The starting design is a 70-residue helical minibinder with no well-defined place on its target, adaptin ear-binding coat-associated protein 1. Both the structures and the outcomes here come from computational prediction, with nothing measured at the bench.

Target sequence: MATEGEYESVLCVKPDVNVYRIPPRASNRGVRAADWKLDAPDWTGRMRVTARGKVAYVKLEDKISGELFAQAPVEEYPGIAVETVSDSSRYFVLRIQDDGGRSAFIGIGFGDRGDSFDFNVALQDHFKYVDATYYFSSIKLIFELEADPTVPASRI

Starting binder: PEEEEEIFELEFLSSEEAFVYYLIQRQKFRRFLRKIKSNPRSLFSRETREEIRFFRIVLSFLYRKFFRKQ

Predicted complex (target, then binder):
């Protein structure tokens, strides 16, 4: 089926996530969830966080059909693709991206702090795992160089 | 009337805002179509056909606004 980068694993599934349009930002202001219409989400559905190689994907899916509403590729965490908001631990700013590379920022929120905690941990753990895998690959290459110093430097 | 007000407001959206709103409206339309598939006789209703037409107009407008239109 796939090499390491071609197959996808599931890091986290949450049955209920809300999506909010983010108001146009005033300059020099942090994003606050209090500025969103929290009692009237623009979309509600299921969240699945997956990983393909080093990249994680935060997928927002219709609960019934499974159709993808939007997804956010995440290459590092913390980072621009998933940011915390200043006034709550249950809300995040997500940078979604389409197949053509167009991106936008939306708010997402969980009704339960346990869900937001699990989301945060899933991303943190994935990128800790990625770092550990890189570390072990680097050690393996060092042992190869020790055994055969003619290994090309590009493999380091 | 209310639909006309919504279209007027859409003209002021930035490309990024239009993209997000398109995703939202597309999902609403998909849910609406699934309802029709489960009860196809609803297609005989003028209200249902007019709502389909309105969704298509809104989605087409939003799509043009955020996908590289000259």

The first mutant puts E16P and L23S into the binder's second helix, and the pair decreases its predicted affinity for the target. Neither version docks convincingly, so there are no contacts to compare. Proline can disrupt a helix and serine offers less greasy surface than leucine, but either explanation is a guess.

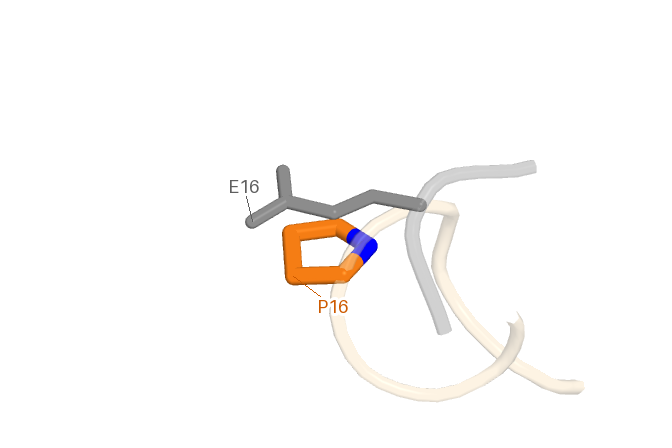
E16P with the old binder overlaid on the new pose and no target residue in range; close-ups show old side chains in gray, new ones in orange and target residues in blue. Only one of the repeated predictions is pictured each time, with dashes for its possible hydrogen bonds; a bond that most other predictions lack is treated as absent in the text.

So here's the deal with E16I plus E17Q: it is predicted to bind worse than the starting design. These replacements remove neighboring negative charges from the second helix. The binder still has no reliable position, so the loss can't be traced to any target residue.

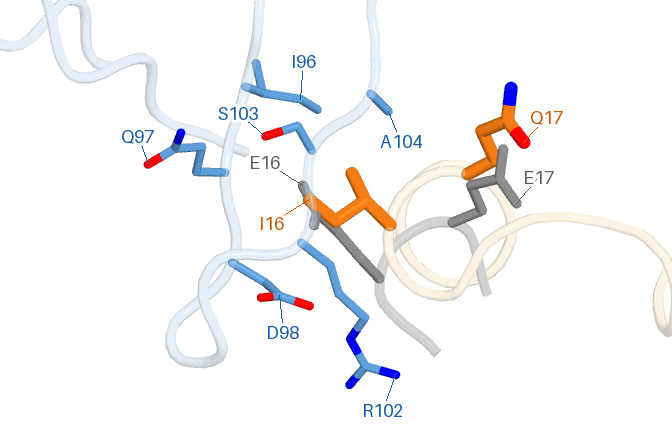
E16I and E17Q with the old binder overlaid on the new pose, beside target I96, D98, R102 and A104.

Basically, R30W, R31T and F67N together push predicted binding downward. The second helix gives up two long, positive side chains and the fourth loses an aromatic ring. Tryptophan adds plenty of hydrophobic surface, yet no clear docking site emerges.

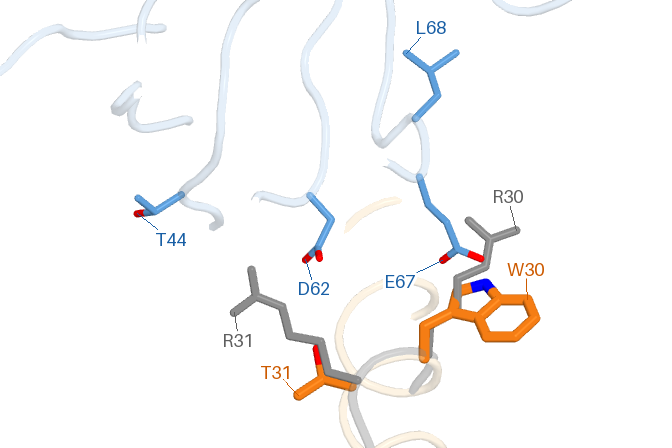
R30W and R31T with target T44, D62, E67 and L68.

I24H with F67N on the target: probable impairment. Both replacements turn hydrophobic residues into more polar ones, which could remove surface useful for binding or folding. With the placement uncertain before and after, that remains speculation.

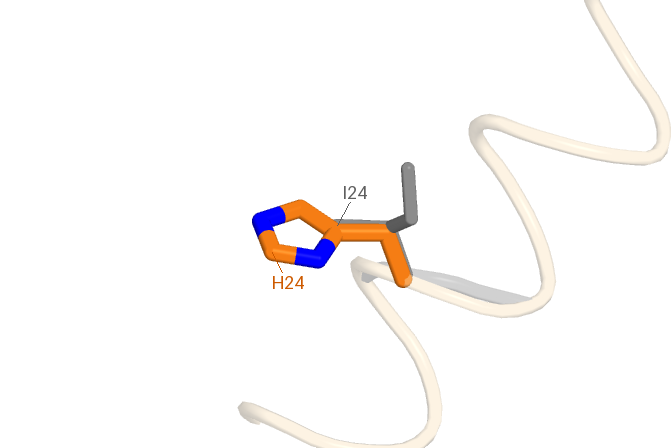
I24H with the old binder overlaid on the new pose and no target residue near enough to draw.

The E17M and L23S combination seems to hurt predicted binding, and the binder again fails to settle. Both mutants containing L23S fall behind the start, hinting that the leucine is useful, though each carries another replacement.

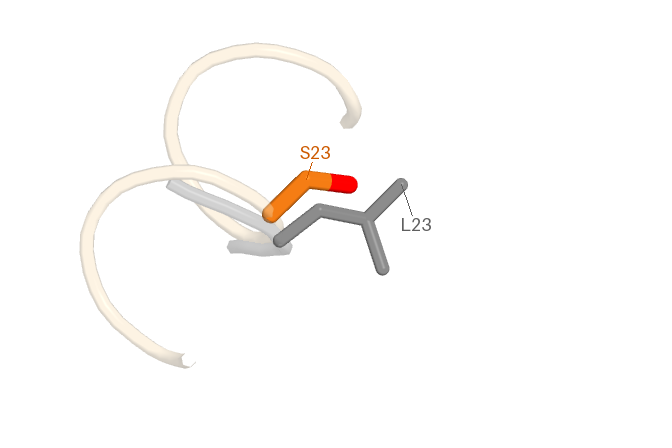
L23S with the old binder overlaid on the new pose and no target residue in range.

The F19D, F66Y mutant shows poorer predicted binding. A ring on the second helix becomes a small acid, while a ring on the fourth gains a hydroxyl. The first is the more drastic chemical change, but there is no dependable interface to assign blame from.

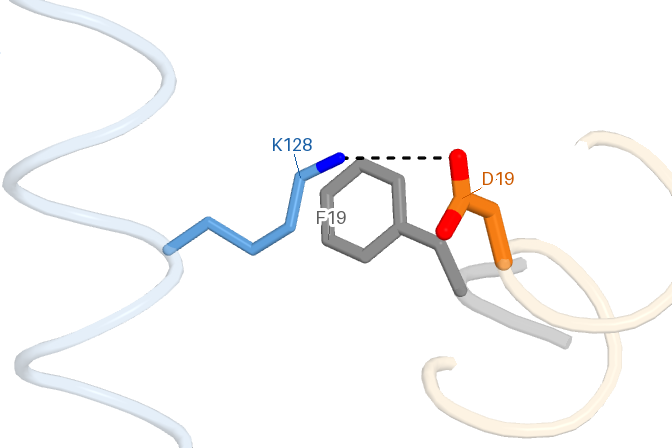
F19D with the old binder overlaid on the new pose, near target K128.

At those same binder positions, F19H with F66V decreases the expected affinity. Histidine keeps a ring at 19, although a smaller and more polar one, and valine trims position 66. The docking remains ambiguous, and the starting design stays the current lead.

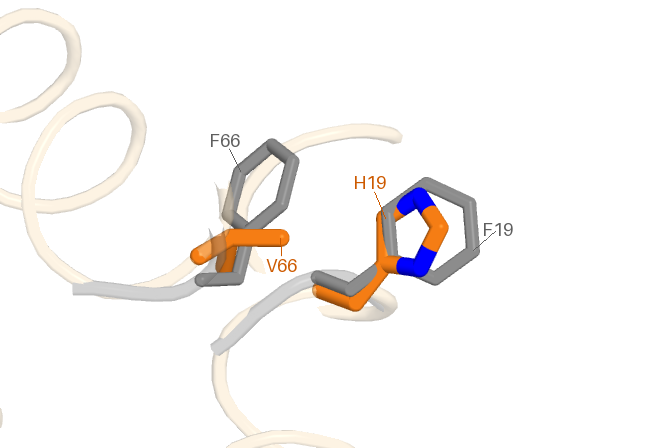
F19H and F66V with the old binder overlaid on the new pose and no target residue nearby.

Here's the deal with Q27R, R30N and R31H: the prediction is weaker binding. In effect, positive charge is reduced and moved about a turn back along the second helix. No trustworthy pose appears, so contacts offer no explanation.

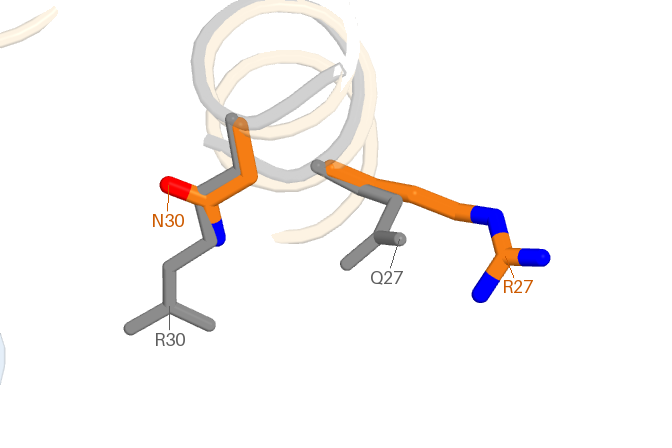
Q27R and R30N with the old binder overlaid on the new pose and no target residue close enough to show.

Basically, Q27S with K28H pushes predicted binding sharply upward. Where glutamine and lysine had no definable partners, the binder now takes up a clear position. Its S27 hydrogen-bonds to the target's W43 and rests against F69, while its H28 hydrogen-bonds to the backbone of the target's D42.

My reading is that a small polar side chain lets the second helix approach those aromatic residues closely, with histidine providing a compact hydrogen-bonding group next door. The replacements arrive together, so they share the credit. This mutant becomes the current lead.

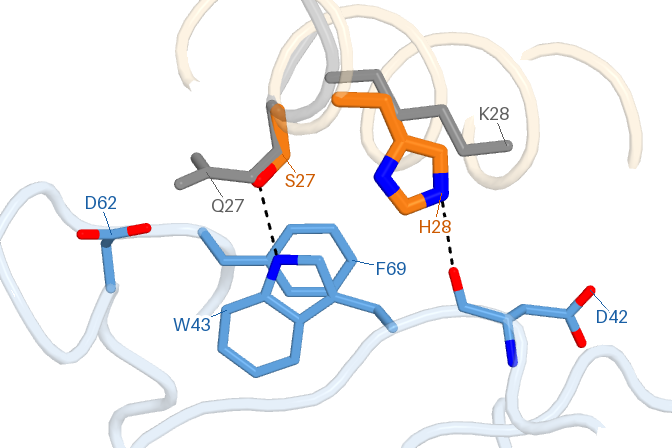
Q27S and K28H with target D42, W43, D62 and F69.

Y21L, F32L and F66A on the target: probable improvement. The binder's L21 leans on the target's R21, as the tyrosine did, and position 32 has no consistent partner either way. On the fourth helix, F66 only grazed the target's R102, whereas A66 hydrogen-bonds to it through its own backbone.

Elsewhere, the binder's S15 gains a hydrogen bond to R102, and its R34 leaves the target's I64 to lie against and hydrogen-bond with S65. Shedding aromatic bulk may let the binder seat itself better, although no single replacement is isolated. All three go into the current lead.

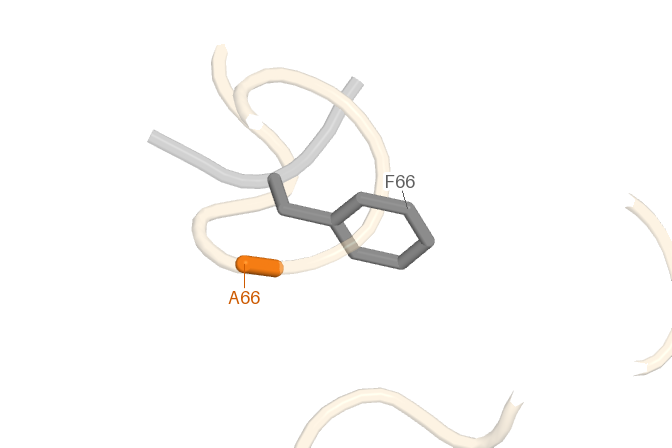
F66A, with no target residue close enough to be drawn.

The R30A and R31D pair seems to hurt predicted binding badly. The binder's R30 only brushed the target's E67, and alanine makes no lasting contact. R31 was doing much more: lying against the target's W43, hydrogen-bonding to the backbone of T44 and forming a salt bridge with D62. Aspartate loses all of that and puts a negative charge near D62.

The binder's R34 also loses its hold on the target's S65 and its salt bridge to E67. The charge reversal beside this acidic patch is the likeliest cause, though R30A may contribute. The current lead keeps both arginines.

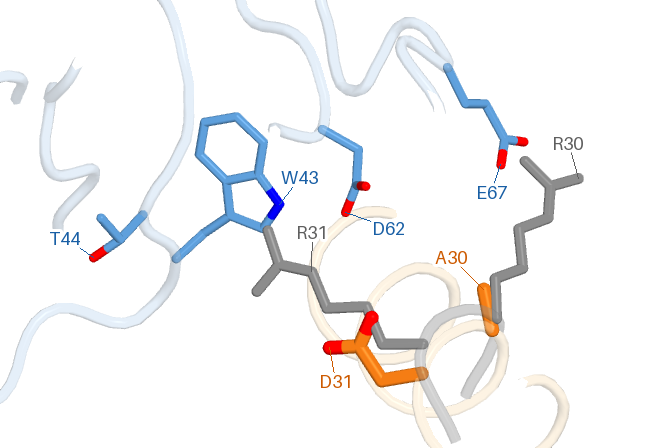
R31D and R30A with target W43, T44, D62 and E67.

The E16L, L21Y, L23F mutant shows far poorer predicted binding, and the well-defined pose disappears. In the current lead, the binder's E16 sits against the target's A104 and hydrogen-bonds to the backbone of F105, L21 touches R21, and L23 rests on F69.

Tyrosine at 21 was compatible with docking earlier, so I suspect the other two more. A leucine side chain can't hydrogen-bond as glutamate can, and phenylalanine at 23 may be too bulky beside F69. None of these is kept.

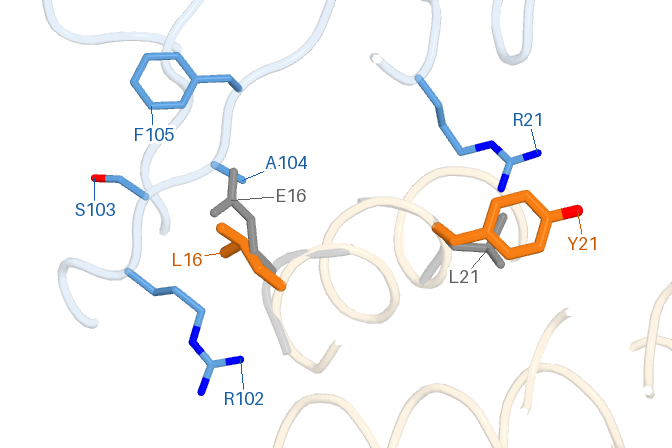
E16L and L21Y with target R21, R102, S103, A104 and F105.

Within the binder, E17D with R26H does not appreciably alter the predicted affinity. Either acid at 17 just skims the target's P24, and the faint contact between R26 and the target's F69 fades with histidine. The binder's R30 settles against the target's E67, while its S15 loses the hydrogen bond to R102. Positions 17 and 26 look peripheral, and the current lead stands.

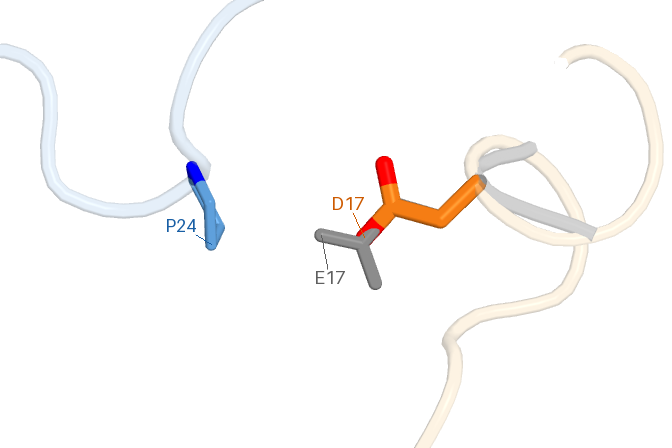
E17D beside target P24.

So here's the deal with L43G plus F44R: it is predicted to bind better. Both positions are on the binder's third helix, and neither engages the target consistently before or after, so the contacts don't explain the gain. Removing hydrophobic side chains there might influence how the helices arrange themselves, but that is conjecture. Both replacements join the current lead.

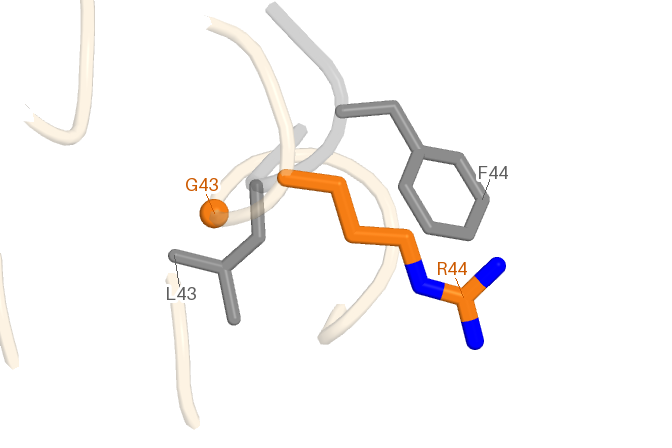
L43G and F44R, with no target residue in range.

Basically, L23I, S27I and R34H send predicted binding steeply downward, leaving the binder without a dependable position. All three alter working residues. The binder's L23 and S27 were against the target's F69, with S27 also hydrogen-bonded to W43. Its R34 formed salt bridges with the target's D62 and E67, besides touching and hydrogen-bonding to S65.

Isoleucine branches close to the backbone, which could crowd F69 from either position, and it has no hydroxyl to offer W43. Histidine is shorter than arginine and mostly uncharged, a poor substitute between acids. Any of these could account for the drop, and the current lead is unchanged.

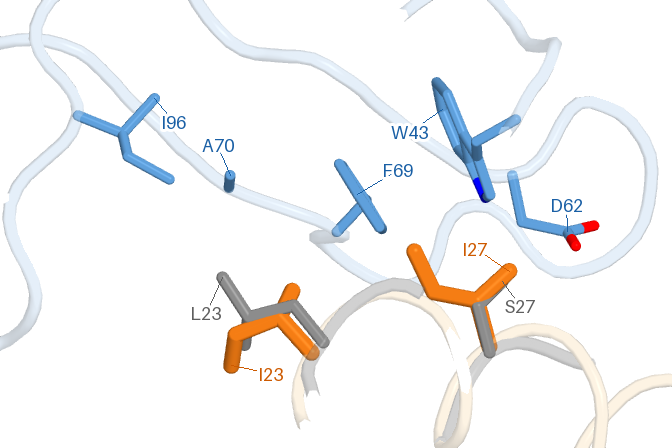
S27I and L23I overlaid on the earlier design's pose, with target W43, D62, F69, A70 and I96.

I52A with R68Q on the target: probable wash. Position 52 is on the binder's fourth helix and 68 is in the loop at its tail. Neither the old nor the new residues make persistent target contacts, which fits the flat result, and neither replacement is carried forward.

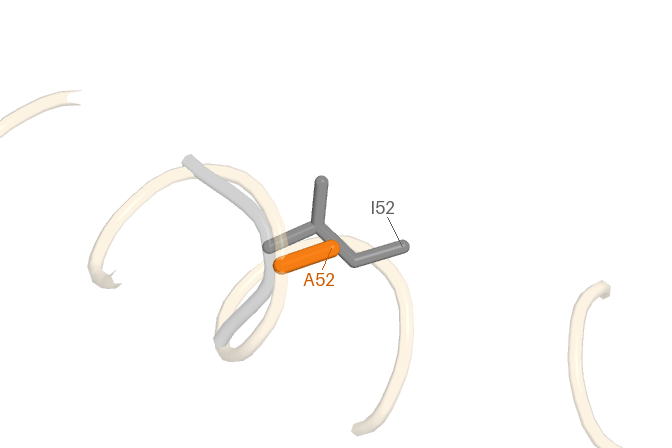
I52A, with no target residue near enough to show.

The best design overall therefore combines Y21L, Q27S, K28H, F32L, L43G, F44R and F66A. It has a confidently modelled interface and is predicted to bind far better than the start.

Final binder: PEEEEEIFELEFLSSEEAFVLYLIQRSHFRRLLRKIKSNPRSGRSRETREEIRFFRIVLSFLYRKAFRKQ

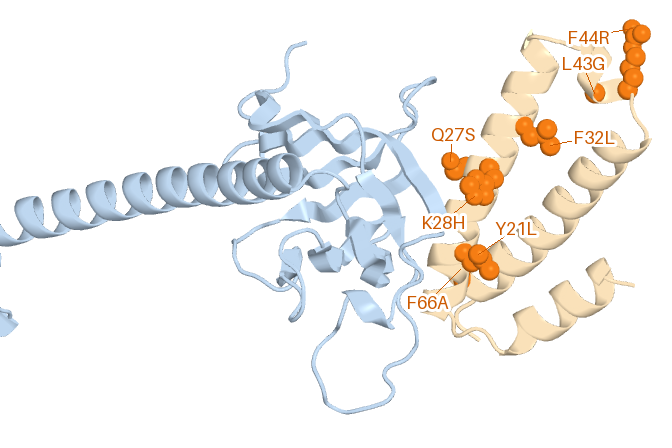
The whole final complex, with the target in pale blue, the binder in pale orange and side chains that differ from the start as orange spheres.

What the predictions favor is one helix laid across the target's strands, with its chemistry changing along the way. At one end, the binder's E16 hydrogen-bonds to the backbone of the target's F105. Hydrophobic residues follow: F19 covers the target's I96, D98 and R102 through A104, V20 meets I106, L21 meets R21, L23 meets F69, and I24 touches R21, D42 and F69. From the fourth helix, the backbone of A66 and the ring of F67 engage the target's R102.

In the middle, the favored pairing is a small hydroxyl side chain at binder position 27, facing the target's W43 and F69, with histidine at 28 reaching the D42 backbone. At the far end, the target's acidic D62 and E67 suit long, positive side chains, supplied by the binder's R31 and R34.

The predictions argue against an acid at binder position 31, a short, mostly neutral residue at 34, losing the hydrogen-bonding group at 16, and bulkier or beta-branched side chains at 23 and 27. Each of those warnings is inferred from mutants with several replacements. Positions 17, 26, 52 and 68 appear more forgiving, at least for the replacements tried.